Side-chain replacements in a nanobody against a bacterial nucleotidyltransferase

The target was a nucleotidyltransferase from Bacteria candidate phyla, possibly a single domain of it: MNNALESITDDFNKALNRLSEALELAPTRIHKDATIQRFEFCFELSWKTIKLFLNNQGIECKSPRDCFRRAADYGLIDNPARWFDFLDARNLIAHTYNIKTADKIYKKAAIFRKNAQKLLNELKEQ

The starting nanobody, numbered sequentially along its chain, was: DVQLQASGGGSVQAGGSLRLSCVASQNISSFANIGWYRQVPGSQRERVALIGRENIYYAGSVEGRFTISRDNAKNSIYLQMNNLKPEDSAVYYCRAFYGRTYWGQGTQVTVSS

Modelled complex:
Amino acid sequence: MNNALESITDDFNKALNRLSEALELAPTRIHKDATIQRFEFCFELSWKTIKLFLNNQGIECKSPRDCFRRAADYGLIDNPARWFDFLDARNLIAHTYNIKTADKIYKKAAIFRKNAQKLLNELKEQ
Amino acid sequence: DVQLQASGGGSVQAGGSLRLSCVASQNISSFANIGWYRQVPGSQRERVALIGRENIYYAGSVEGRFTISRDNAKNSIYLQMNNLKPEDSAVYYCRAFYGRTYWGQGTQVTVSS
Repeated sequence: MNNALESITDDFNKALNRLSEALELAPTRIHKDATIQRFEFCFELSWKTIKLFLNNQGIECKSPRDCFRRAADYGLIDNPARWFDFLDARNLIAHTYNIKTADKIYKKAAIFRKNAQKLLNELKEQ
Repeated sequence: DVQLQASGGGSVQAGGSLRLSCVASQNISSFANIGWYRQVPGSQRERVALIGRENIYYAGSVEGRFTISRDNAKNSIYLQMNNLKPEDSAVYYCRAFYGRTYWGQGTQVTVSS
């Protein structure tokens, strides 16, 4: 693993730890808002880390959806459809944020955390 | 759990050929990804060749010289290595991805000039 990939993977790990901490707190409105912010940041790092990893293998991807499809084909994640659901949740933050969508995103963040940990473990195995 | 048994390594002179085999303990037709990595002491493992769901991937340094193949009936994959160079010397590992990564034990390939 080269220095740039090592650095972004470490950043991803730190972001995932911060998301996990927020998810362990009681689900007050303030704690849900913190979790959603940390989910968005961690999600961005997840696909950018995938992008850099694949680029180092000679595989280019230019969007989150493309990167998840290629990551599944390469054997970093099991199911790109689940990651498309995480992308949809992230997009709700940007376009349609209210209490109802915030609760939906919060639930997705918990599922994302488990899947992101698996991805991080696979990246470290490479 | 998946067990992978790699074999076929050895010593050859530059320009020679070797064929590596990897046998899985269970049906490989359901694996999302299976292939070969190699490692020189003091370096990270590097991808050599992979069979994914949609694509076959080769490292640029081996493209045109190495060919990966699979035989689902024998639960096996193979790496045909032609026109070997000293820089191909490494321990070769087979890897499968089935929910998580599984590694076989390595087989040594040594290419002398």

Every structure and effect here was computed rather than measured, by comparing predicted interfaces.

We began in the binder's CDR1 with Asn33Lys, and this variant showed greatly reduced binding in the prediction. Asn33 had hydrogen-bonded to the backbone of target Asp73 and Tyr74 while resting against Tyr74. With lysine, no reliable binding arrangement emerged. A site so close to the target's main chain may have had little room for a long, charged side chain. We kept the starting design as the running best.

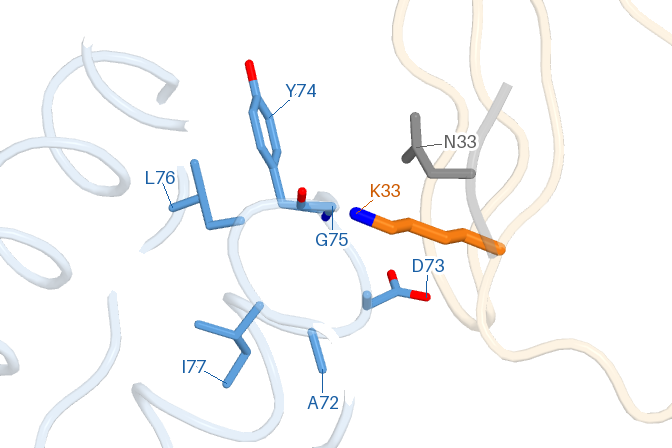
Asn33Lys beside target residues Ala72 to Ile77, with the old side chain in gray, the new one in orange and the target's residues in blue. Each close-up shows one of several predicted models, with close polar atoms joined by dashes; the description keeps to bonds found in a majority of the models.

In round two, once Glu54Gly was introduced into CDR2, the predicted interaction weakened sharply. Glu54 had used its backbone to hydrogen-bond to target Asp73, and the variant could not be placed on the target with confidence. Glycine has the same backbone atoms, so that bond alone did not explain the loss. Perhaps the added flexibility unsettled the loop. Glu54 stayed.

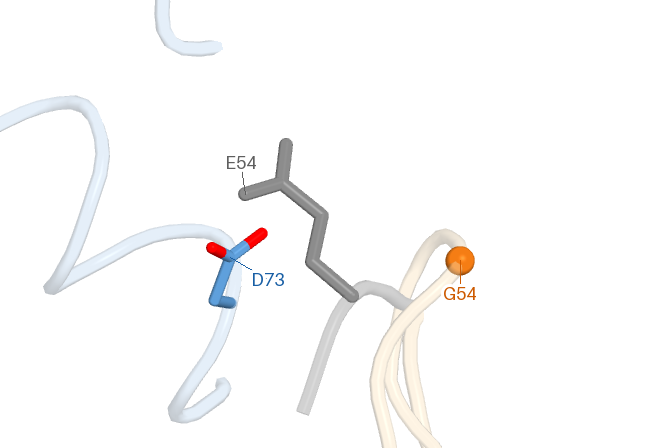
Glu54Gly with target Asp73.

Next came Gly99Pro in CDR3, whose predicted affinity seemed far lower than that of the running best. Gly99 had only grazed target Asp78, and the variant had no dependable pose. Glycine can adopt backbone angles that other residues find difficult, so the loop may have needed a shape that only it allowed. We dropped the replacement.

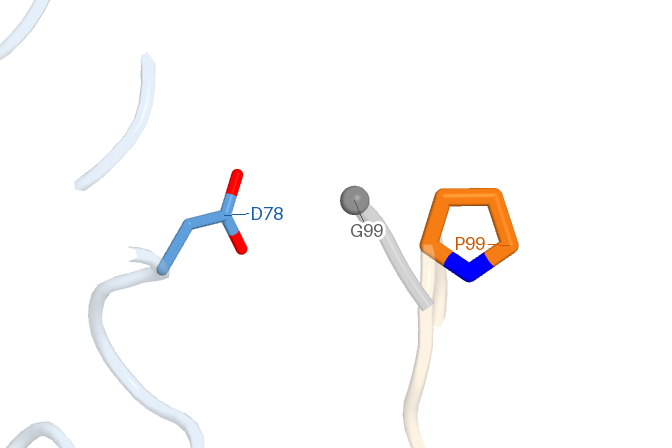
Gly99Pro with target Asp78.

Against the running best, Arg53His in CDR2 likely lost on predicted binding, and by a wide margin. Arg53 had also hydrogen-bonded to target Asp73 through its backbone. With histidine, the modelled complex became uncertain. Histidine is shorter and mostly uncharged, so it plausibly suited the acidic neighborhood of target Asp73 and Asp78 less well. Arginine remained.

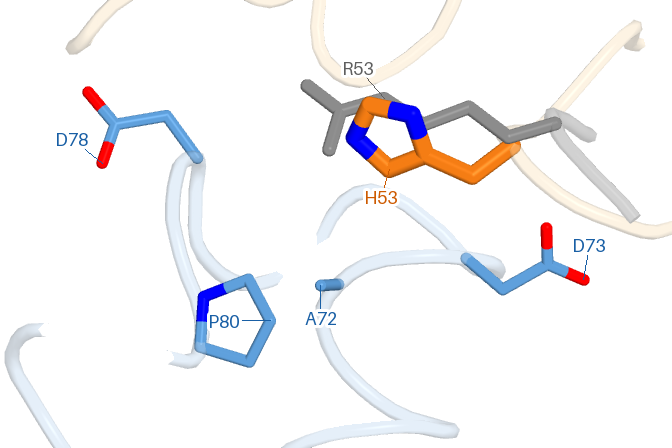
Arg53His with target Ala72, Asp73, Asp78 and Pro80.

In round five, the CDR3 variant Arg95Val showed much poorer predicted binding. Arg95 had reached the backbone of target Tyr74 and Gly75, where a helix gives way to a loop. Helix ends expose carbonyl oxygens that welcome a positively charged hydrogen-bond donor. Valine's side chain can donate nothing, which probably explains why no convincing complex appeared. It was set aside.

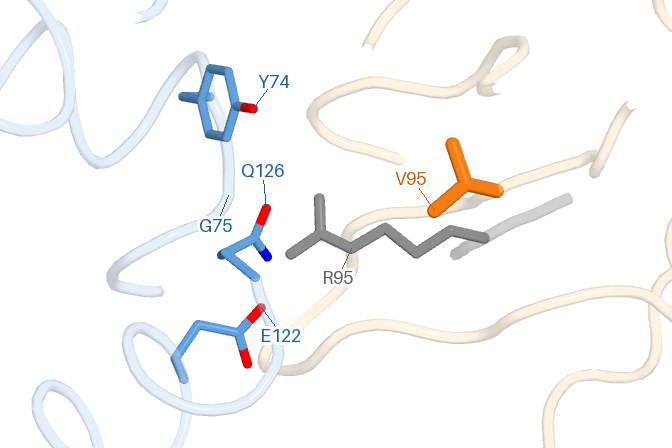
Arg95Val with target Tyr74, Gly75, Glu122 and Gln126.

Once Arg95Ile was introduced instead, the modelled interaction again weakened severely. Isoleucine offers a little more hydrophobic surface than valine, but it could no more replace arginine's bonds to target Tyr74 and Gly75, and its pose was also unreliable. The site seemed to need polar chemistry, and we retained Arg95.

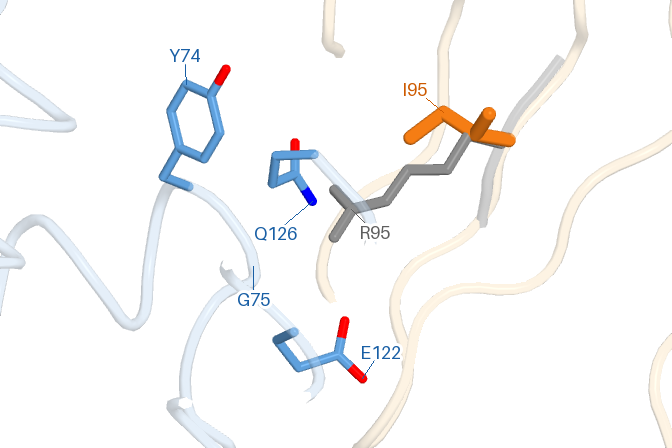
Arg95Ile, laid onto the earlier design's pose, with target Tyr74, Gly75, Glu122 and Gln126.

Round seven returned to CDR3 position 99 with Gly99Tyr, and the computed affinity appeared to fall far below that of the running best. Where glycine had brushed target Asp78, tyrosine gave no trustworthy interface. Two very different side chains had now fared badly here, suggesting that glycine's small size or backbone freedom mattered. Glycine stayed.

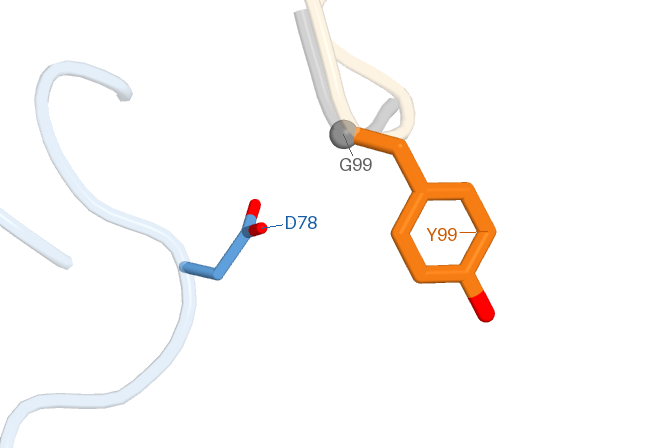
Gly99Tyr, laid onto the earlier design's pose, with target Asp78.

Against the running best, Thr101Val in CDR3 was a likely loser on predicted binding, by a long way. Thr101 had hydrogen-bonded to Glu122, on a target helix, through both its backbone and its side chain. Valine has nearly the same shape but carries a methyl in place of the hydroxyl. The variant's pose was uncertain, which pointed to the hydroxyl as important. We did not keep it.

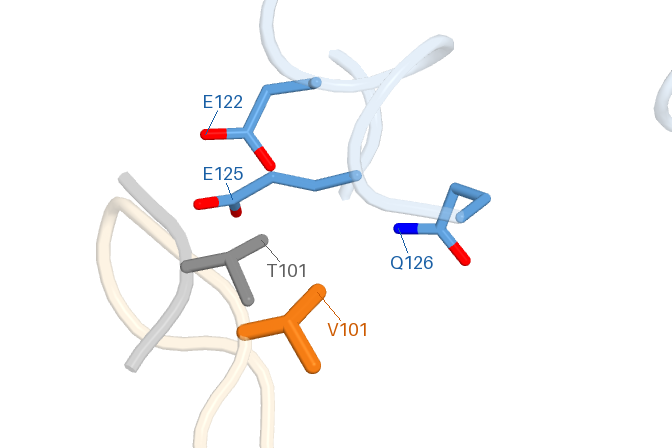
Thr101Val with target Glu122, Glu125 and Gln126.

At the same position, the Thr101Asn variant showed heavily reduced binding in the model. No clear complex remained in which to look for threonine's bonds to target Glu122. Asparagine can donate hydrogen bonds, but from farther out and at different angles, so polarity alone was apparently insufficient. The starting design was still the running best.

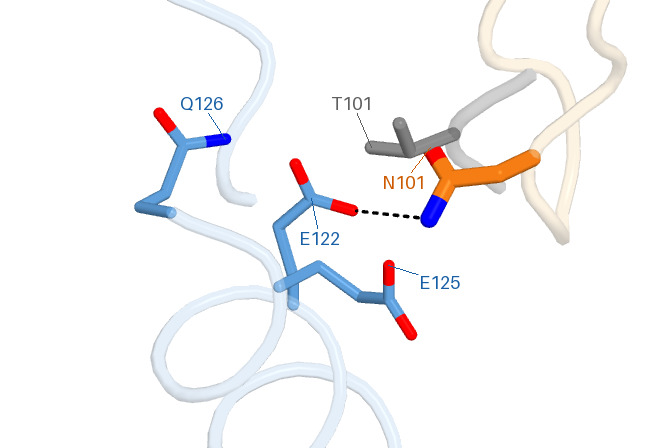
Thr101Asn with target Glu122, Glu125 and Gln126.

In round ten, once Phe97Leu entered CDR3, the predicted interaction became much weaker. Phe97 had lain against the target loop of Gly75, Leu76, Ile77 and Asp78, and against Glu122 as well. The leucine variant found no secure position on the target. Although leucine is hydrophobic too, it probably could not cover the same surface as a broad, flat ring. Phenylalanine remained.

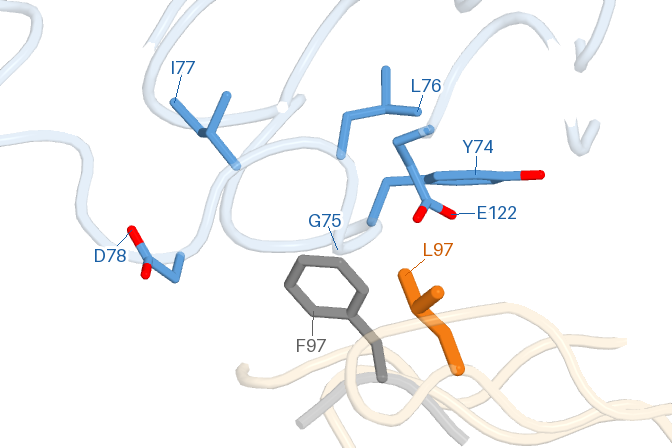
Phe97Leu with target residues Tyr74 to Asp78 and Glu122.

Back in CDR2, Tyr57Arg seemed to have a far lower predicted affinity than the running best. Tyr57 had done two jobs, packing against target Ile59 and Asp73 and hydrogen-bonding to Asp73. Arginine might in principle have paired with that aspartate, yet no credible pose resulted. It may have missed the ring's fit, or been repelled by the nearby target Arg70. We discarded it.

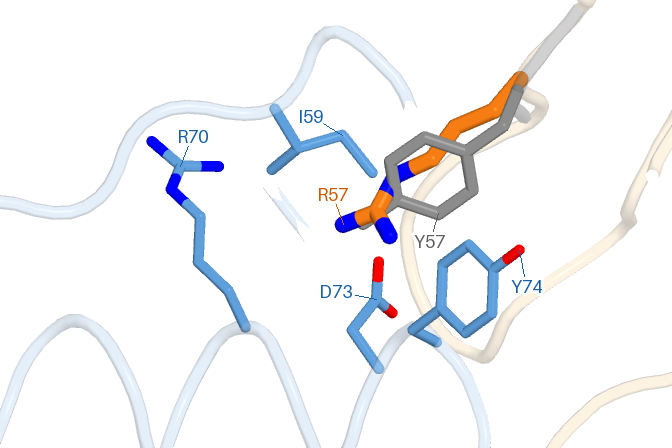
Tyr57Arg, laid onto the earlier design's pose, with target Ile59, Arg70, Asp73 and Tyr74.

Against the running best, Ala32Phe in CDR1 likely won on predicted binding. Ala32 had made only glancing contact with target Asp73, and phenylalanine made no consistent contact with the target at all. Elsewhere, binder Glu54 gained a salt bridge to target Arg69, while binder Asn33 lost its hydrogen bond to the backbone of target Tyr74. The benefit was therefore probably indirect, perhaps from the ring shifting or supporting the binder's own loops. This variant became the running best.

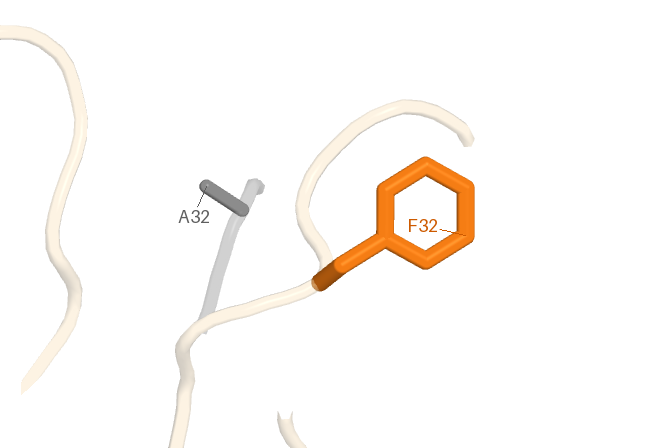
Ala32Phe, with no target residue close enough to be drawn.

On that background, the CDR3 variant Thr101Ser showed improved binding in the prediction. Serine kept both the backbone and side-chain hydrogen bonds to target Glu122, so the contacts did not explain the gain. It did fit the earlier rounds: unlike valine and asparagine, serine holds a hydroxyl at the same reach as threonine, and shedding the methyl may have let it settle more easily. We carried it forward alongside Phe32.

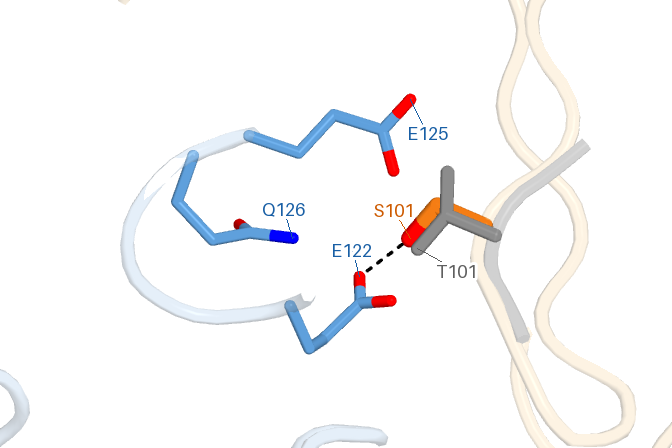
Thr101Ser with target Glu122, Glu125 and Gln126.

In round fourteen, once Asn33Ala was introduced into CDR1, the predicted interaction strengthened. In the running best, Asn33 had hydrogen-bonded to the backbone of target Ala72 and Asp73 and packed against Tyr74 and Gly75. Alanine only skimmed Asp73, Tyr74 and Gly75. Meanwhile, the binder's framework Arg47 gained packing against target Tyr74, and binder Phe97 lost its packing against target Asp78. Taken with the lysine result, this suggested a cramped site where a small side chain was worth more than asparagine's bonds. Ala33 joined the running best.

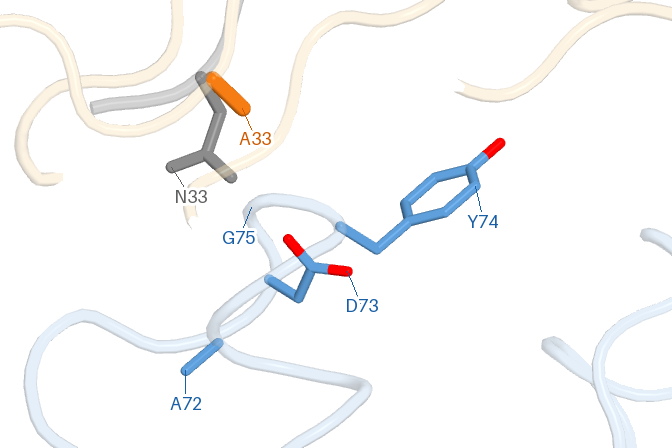
Asn33Ala with target Ala72, Asp73, Tyr74 and Gly75.

Then came Gly52Asn in CDR2, with a predicted affinity seemingly far below that of the running best. Gly52 had scarcely met target Asp73, whereas asparagine formed a hydrogen bond to its backbone. But the neighboring binder Arg53 lost both its backbone hydrogen bond to Asp73 and its packing there, and the framework's Arg45 lost its bond to the backbone of target Glu125. The added side chain probably nudged the binder out of place, costing more than the new bond was worth. We kept glycine.

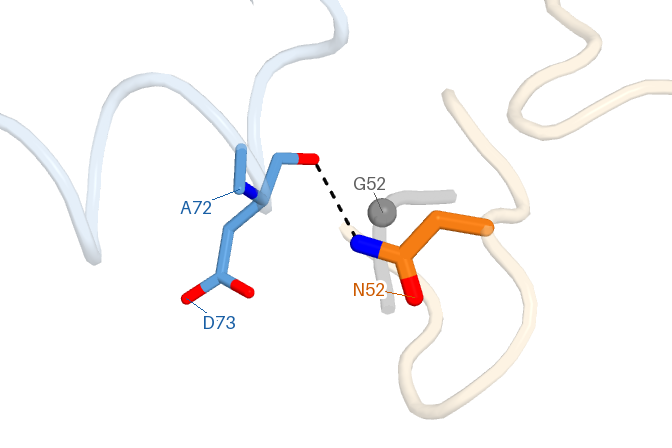
Gly52Asn with target Ala72 and Asp73.

Against the running best, Arg95Leu in CDR3 likely lost heavily on predicted binding. By now Arg95 formed a salt bridge with target Glu122 as well as its bonds to the backbone of Tyr74 and Gly75. Leucine could supply neither, and the variant had no well-defined pose. As with valine and isoleucine, hydrophobic bulk seemed a poor substitute for a long, charged donor. Arg95 stayed.

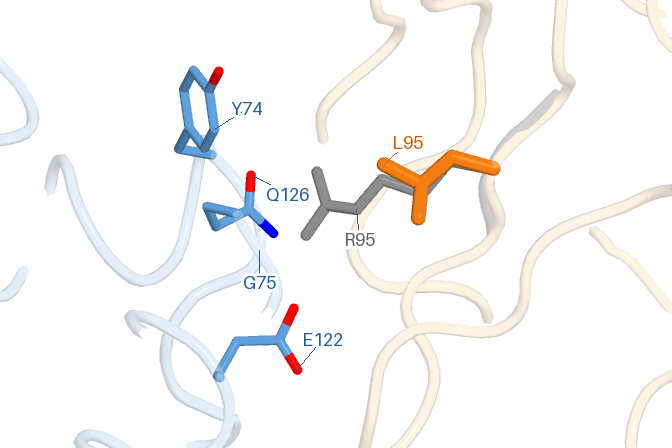
Arg95Leu, laid onto the earlier design's pose, with target Tyr74, Gly75, Glu122 and Gln126.

The best design overall combined Ala32Phe, Asn33Ala and Thr101Ser. Its interface was confidently modelled, and its predicted binding was far better than at the start.

Its sequence was: DVQLQASGGGSVQAGGSLRLSCVASQNISSFFAIGWYRQVPGSQRERVALIGRENIYYAGSVEGRFTISRDNAKNSIYLQMNNLKPEDSAVYYCRAFYGRSYWGQGTQVTVSS

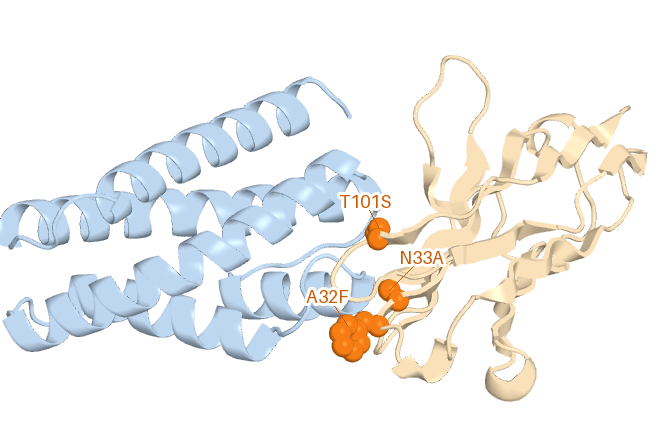
The whole final complex, with the target in pale blue, the binder in pale orange and the side chains that differ from the start as orange spheres.

So what did this target want? The predictions favored a binder that gripped the helix end at target Asp73 and Tyr74, the loop after it, and the helix bearing Glu122 and Glu125. In CDR2, Arg53, Glu54, Asn55 and Tyr57 surrounded target Asp73 with hydrogen bonds, with Glu54 also pairing with target Arg69 and Tyr57 covering target Ile59. Binder Arg47 and Leu50 lay against target Tyr74, and Arg100 paired with target Glu125, though those binder positions were never varied. CDR3 was best served by a long, positive donor at 95, an aromatic ring at 97 and a short hydroxyl, preferably serine, at 101.

The predictions also favored alanine at binder position 33, glycine at 52 and 99, and phenylalanine at 32, away from direct contact. They disfavored adding bulk at those three small residues, putting aliphatic side chains at 95, losing the rings at 57 and 97, shortening Arg53 or Glu54, and removing the hydroxyl at 101. An extra hydrogen bond was no advantage when it came at the expense of the surrounding fit.